The surface covered by this binder consisted of an exposed strand edge, a neighboring helix and nearby loops on a thioesterase domain-containing protein from Mesangiospermae. All structures here were modeled, so read every effect on binding as a prediction, not a measurement.

Target sequence: MASTSTTSSSSSSSSLTMSSASNTDKTHSWDLRKKYVKGFLQTLGAFKNLPETHQQKGFVSDMMRNLLKIDLIEPGRIICHLTVKRLVTNAYGTFHGGTVAGVAELVAMACARTVVSEDRDLFLGEMSMSYLSASAINVDLEIDGRIVRSGRNVTTVSVEFRVKGTEKLVYTARATFFAEPVSKL

Starting minibinder, 63 residues: MPILDVTIRFPGRDDQRLRRLAFFMAVDEVLQLVIEEGDDITPEEANELVEELMEELYREFRR

A model of the two together, with the target as the first chain:
Amino acid sequence: MASTSTTSSSSSSSSLTMSSASNTDKTHSWDLRKKYVKGFLQTLGAFKNLPETHQQKGFVSDMMRNLLKIDLIEPGRIICHLTVKRLVTNAYGTFHGGTVAGVAELVAMACARTVVSEDRDLFLGEMSMSYLSASAINVDLEIDGRIVRSGRNVTTVSVEFRVKGTEKLVYTARATFFAEPVSKL
Amino acid sequence: MPILDVTIRFPGRDDQRLRRLAFFMAVDEVLQLVIEEGDDITPEEANELVEELMEELYREFRR
Repeated sequence: MASTSTTSSSSSSSSLTMSSASNTDKTHSWDLRKKYVKGFLQTLGAFKNLPETHQQKGFVSDMMRNLLKIDLIEPGRIICHLTVKRLVTNAYGTFHGGTVAGVAELVAMACARTVVSEDRDLFLGEMSMSYLSASAINVDLEIDGRIVRSGRNVTTVSVEFRVKGTEKLVYTARATFFAEPVSKL
Repeated sequence: MPILDVTIRFPGRDDQRLRRLAFFMAVDEVLQLVIEEGDDITPEEANELVEELMEELYREFRR
């Protein structure tokens, strides 16, 4: 039962809007975009309501902002790291599976924003997760988001979690975002 | 070999917050079950359990 993605029938017939134009403006625009992406990661953007596993009400966006640290932002790539602290573990002392998914979406959205024009609104259509192993408390994870493909209306991002300083892959995600013009609200 | 493979899908922009919450809770519960049960649960059974639990939680949240 594949859900058919139904773009709302609003006709965006002739999109005269096209590629960004100027080289100099592009460099300046990228500095501004990088600032927005960094701010988005720090405030947890549109994914602000993380699950309250085991009734931990203080887990909300401010906690994630302090846990996720940005190491690299460039067009098509975001690298962050995170230490698994008790506040994001389940009752077994391992990284909460729902929080893994929340971090993956956040990094994927930030990565998409590095290449998708700011006049486009993005929303998550689907995300696949592979949980390959558990991560114990205090483990340091490196999270690497990369554009797989970015077209006019669809951007796909791959996210990989590795134990920092090793090649051990512990989680992967593939997220698909749909872009719509940011128009008159 | 993954412990768990799952996909969350959004049919539209409505209720995405509730769907995320249901998915996050379901995934963690089932992930722990798979870790504890090992070979006694297949990947297909685990995936079906995530989908079932997610739907139950989503309906509860939506009321």

The binder's first strand paired with target residues Gly125 to Tyr131, while its first helix lay across target Gly97 to Glu105. Below, residues numbered 90 and up are the target's, and lower ones are the binder's unless marked otherwise. Each mutant was built on, and compared with, the best design so far, called the template.

By the model's reckoning, the mutant with leucine 4 to asparagine and phenylalanine 24 to valine was a far weaker binder than the template. Leu4 had rested against Tyr131, and Phe24 had covered Gly98, Ala101 and Gly102. The mutant could not be placed reliably, so lost hydrophobic coverage was only a possible cause.

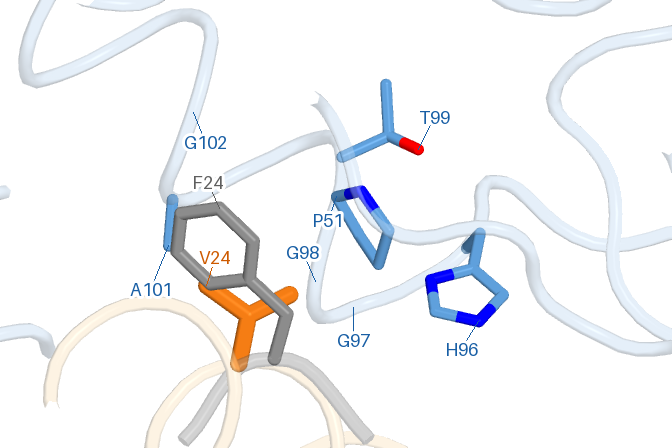
Phenylalanine 24 (old, gray) to valine (new, orange), overlaid on the template's pose, with target Gly98, Ala101 and Gly102 in blue. Dashes in these pictures mark polar contacts in a single prediction; the text counts only contacts that most of the models share.

Phenylalanine 24 to glutamine with glutamine 32 to asparagine outperformed the template in the prediction. Gln24 covered less of the target helix but hydrogen-bonded to the Gly98 backbone. Asn32 kept the contact with Tyr92 and added a hydrogen bond to Asn90. Either amide may have helped by finding a polar partner, and this mutant became the template.

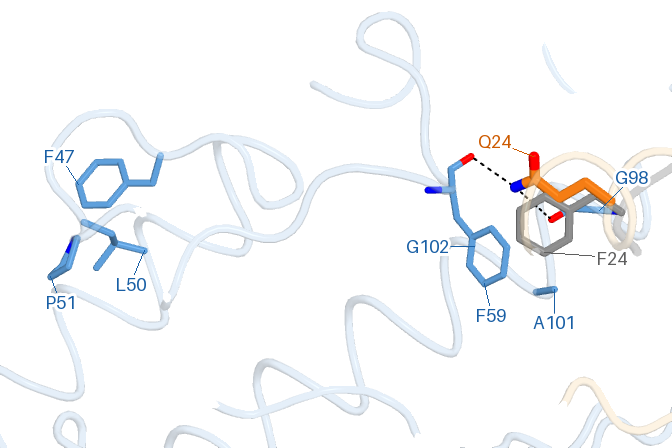
Phenylalanine 24 to glutamine, beside target Gly98, Ala101 and Gly102.

Changing phenylalanine 10 to tryptophan and leucine 31 to histidine strongly disfavored binding in the model. Trp10 kept the backbone bond to Gly125 and reached Met127, while His31 stayed on Tyr131 and bonded to Gly97. However, Ile8 lost its packing against Met127, and Phe23 against Ala101, suggesting that the new rings displaced their neighbors.

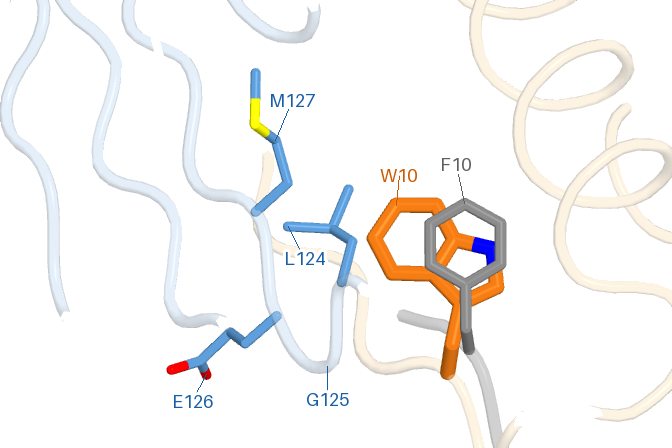
Phenylalanine 10 to tryptophan, along target Leu124 to Met127.

The binder bearing proline 2 to isoleucine and valine 6 to methionine was predicted to stick far worse than the template. Ile2 touched Leu132 as proline had, and Met6 added packing against Met129. But the binder shifted and Asn32 lost both Asn90 and Tyr92, perhaps because the longer methionine needed room.

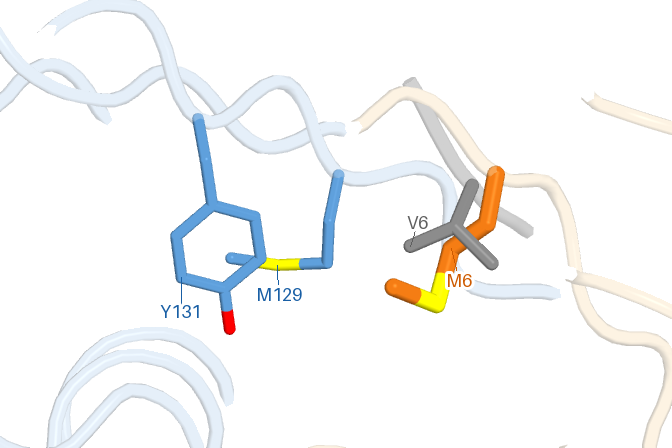
Valine 6 to methionine, near target Met129 and Tyr131.

Introducing aspartate 5 to proline and arginine 20 to glutamine sharply decreased predicted affinity. Position 5 lost its hydrogen bond to Ser130, and Gln20 touched Glu105 without arginine's salt bridge. Proline also suits strands poorly, which may explain why the pose moved.

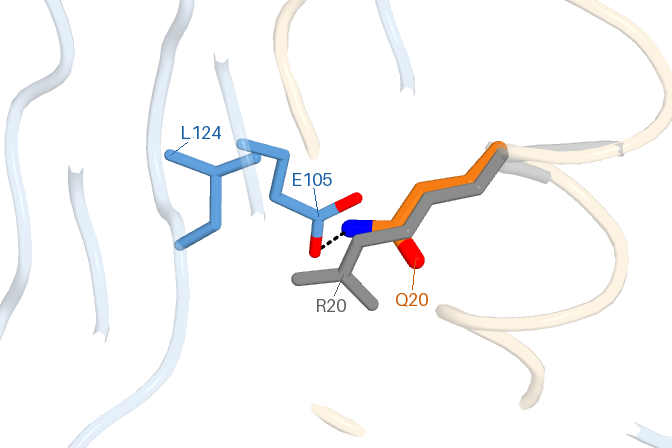
Arginine 20 to glutamine, with the template overlaid on the new pose, near target Glu105 and Leu124.

For arginine 20 to serine with glutamine 24 to tyrosine, computed affinity was lower than the template's. Both new side chains hydrogen-bonded to Glu105, and Tyr24 spread over Gly98, Ala101 and Gly102 in a shifted pose. That apparently did not repay the lost salt bridge and Gln24's bond to Gly98.

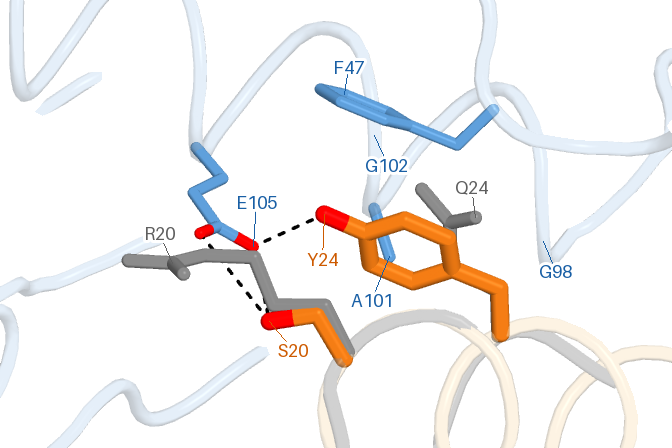
Glutamine 24 to tyrosine and arginine 20 to serine, overlaid near target Gly98, Ala101, Gly102 and Glu105.

The model rated isoleucine 8 to threonine plus arginine 13 to tyrosine a much weaker binder. Ile8 had packed against Met127, and Arg13 had paired with Asp121 while touching Phe123. No dependable pose emerged to show whether the added polarity or the lost charge mattered more.

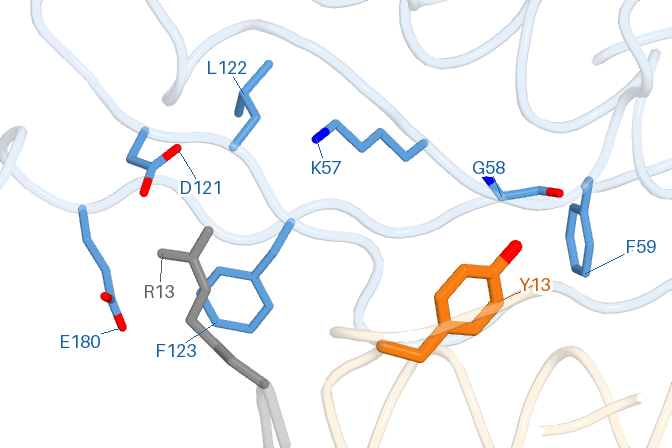
Arginine 13 to tyrosine, overlaid on the template's pose near target Asp121, Phe123 and Glu180.

Phenylalanine 10 to tyrosine with leucine 31 to serine fell far short of the template in predicted binding. Tyr10 preserved the contacts with Leu124 and Gly125, whereas Ser31 lost hold of Tyr131 and the binder moved. Removing that hydrophobic contact was a plausible cause, though the added tyrosine hydroxyl could also have contributed.

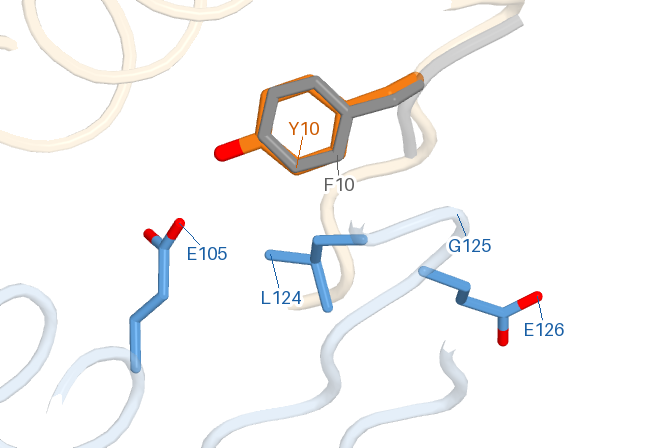
Phenylalanine 10 to tyrosine, overlaid near target Leu124, Gly125 and Glu126.

Together, phenylalanine 23 to arginine and aspartate 28 to proline were computed to disfavor binding heavily. Phe23 had touched Ala101, and Asp28 had bonded to the backbone of Gly97 and Gly98. The model found no convincing placement, possibly because a charge replaced a nonpolar contact and proline disturbed the helix.

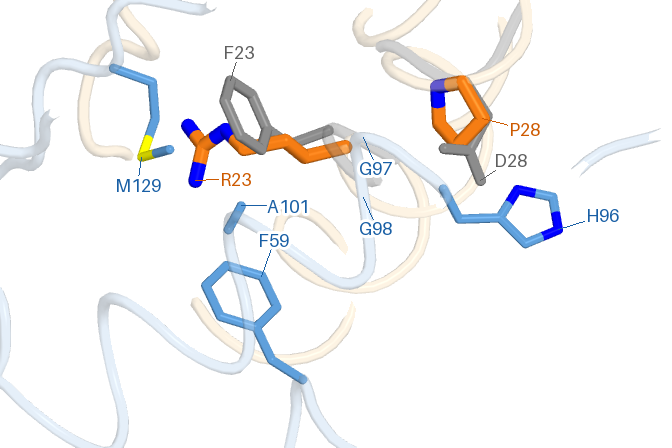
Aspartate 28 to proline and phenylalanine 23 to arginine, overlaid near target His96, Gly97, Gly98 and Ala101.

With proline 2 to asparagine and arginine 20 to histidine, the binder was expected to hold the target far less well. Asn2 still touched Leu132. His20 reached Ala101 and Met127, but offered Glu105 a hydrogen bond in place of a salt bridge. Mostly neutral histidine may have been a poor substitute, although Arg17 picked up that pairing, so the contacts did not fully explain the drop.

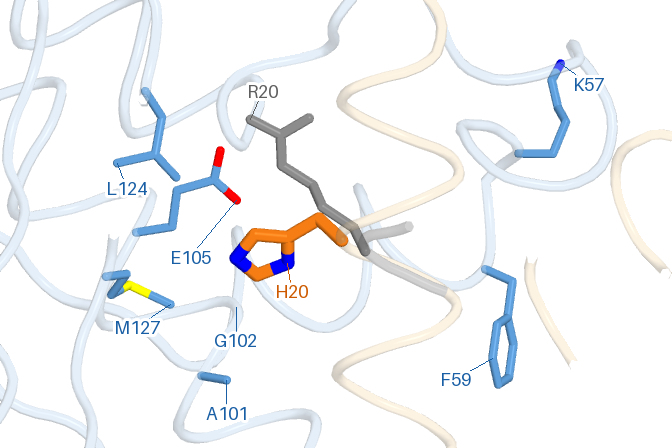
Arginine 20 to histidine, among target Ala101, Glu105 and Met127.

Introducing arginine 13 to proline and valine 27 to isoleucine left predicted affinity about unchanged. Pro13 kept Phe123 but gave up the Asp121 salt bridge, while Ile27 added Gly98 to valine's contacts with Gly97 and Tyr131. Gains and losses may have canceled, and the template was retained.

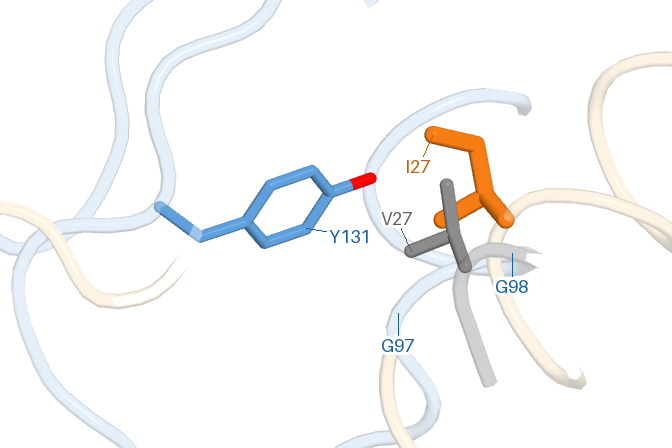
Valine 27 to isoleucine, beside target Gly97, Gly98 and Tyr131.

Modeled affinity for glutamine 24 to glutamate with leucine 31 to tyrosine came out lower. Glu24 lay against Gly98 and Gly102 without the backbone bond, consistent with a carboxylate's inability to donate one. Tyr31 touched Gly97 as well as Tyr131, and the pose shifted.

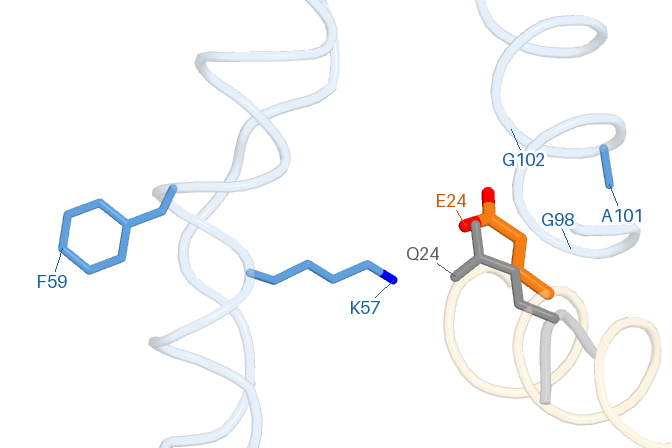
Glutamine 24 to glutamate, near target Gly98, Ala101 and Gly102.

According to the model, isoleucine 8 to glutamate and arginine 20 to glutamate made a far weaker binder. Its position was uncertain, but in the template's arrangement one acid would have faced nonpolar Met127 and the other the like-charged Glu105.

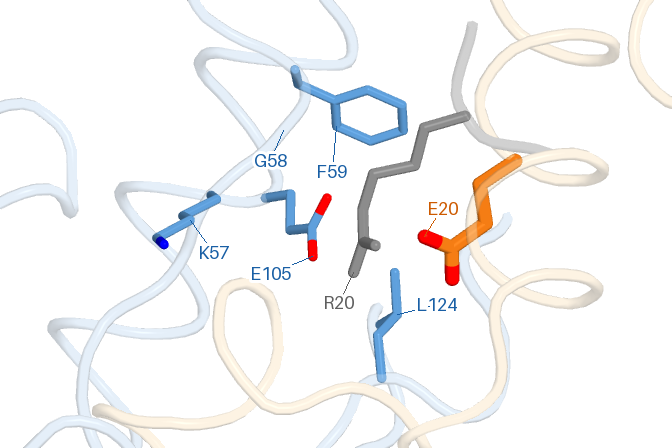
Arginine 20 to glutamate, overlaid on the template's pose near target Glu105 and Leu124.

Glutamine 24 to threonine with leucine 31 to tyrosine underperformed the template in the calculation. The shorter Thr24 touched Gly98 without bonding to it, while Tyr31 kept Tyr131 and bonded to the Ser133 backbone. Both Tyr31 mutants also lacked Gln24, so tyrosine's own effect remained unresolved.

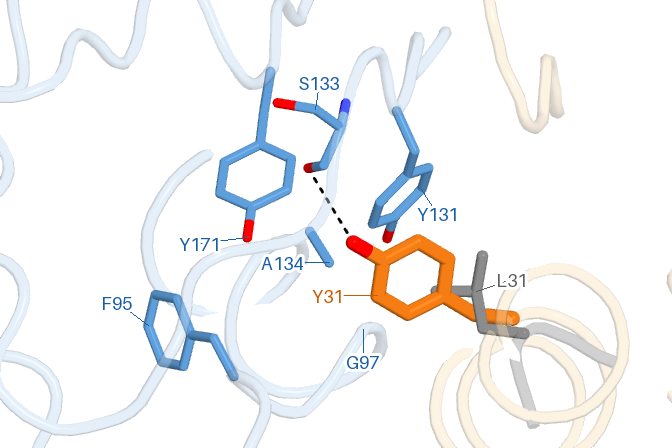
Leucine 31 to tyrosine, among target Gly97, Tyr131 and Ser133.

The replacements isoleucine 8 to valine and aspartate 28 to serine favored binding in the model. Val8 kept the backbone bond to Met127 but no longer packed against it. Ser28 exchanged aspartate's bonds to Gly97 and Gly98 for one to His96. The smaller side chains may have let the binder settle, since it shifted and Gln16 gained packing against Phe123 and Leu124. Both replacements were kept.

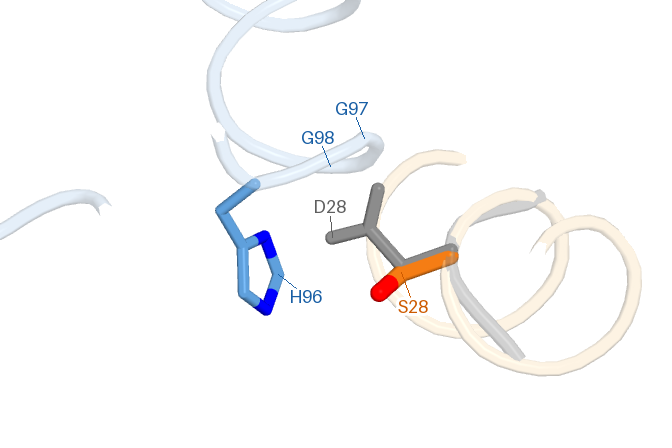
Aspartate 28 to serine, overlaid near target His96, Gly97 and Gly98.

That mutant was the best overall, carrying Val8, Gln24, Ser28 and Asn32, and was predicted to bind far better than the starting design.

Final sequence: MPILDVTVRFPGRDDQRLRRLAFQMAVSEVLNLVIEEGDDITPEEANELVEELMEELYREFRR

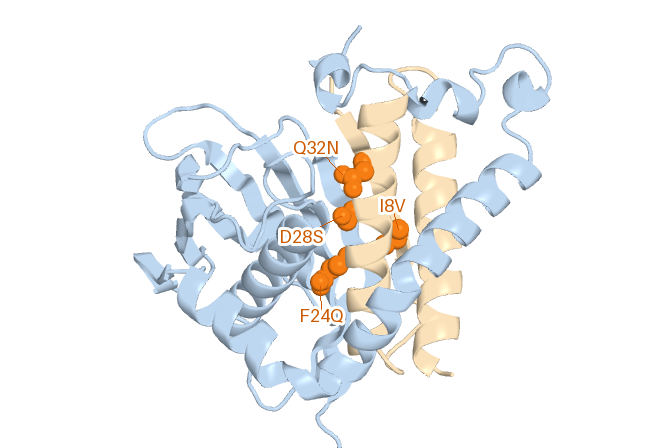
The final complex, with the target pale blue, the binder pale orange and the replaced side chains as orange spheres.

For this target, the predictions favored a binder strand, residues 3 to 10, paired with Gly125 to Tyr131 and carrying compact nonpolar side chains at 6 and 8 and phenylalanine at 10. On the binder's helix, they favored aliphatic residues at 27 and 31 against Tyr131, small polar ones at 28 and 32 by His96 and Tyr92, and Arg20 and Gln24 facing the target helix. Individual bonds varied: in the final model, Gln24 bonded to Glu105, which Arg20 touched without a salt bridge.

The predictions disfavored mutants with proline at 5 or 28, polar residues at 8 or 31, extra bulk at 6 or 10, or a replacement for Arg20. Because every replacement came paired with another, each of these preferences remained an inference.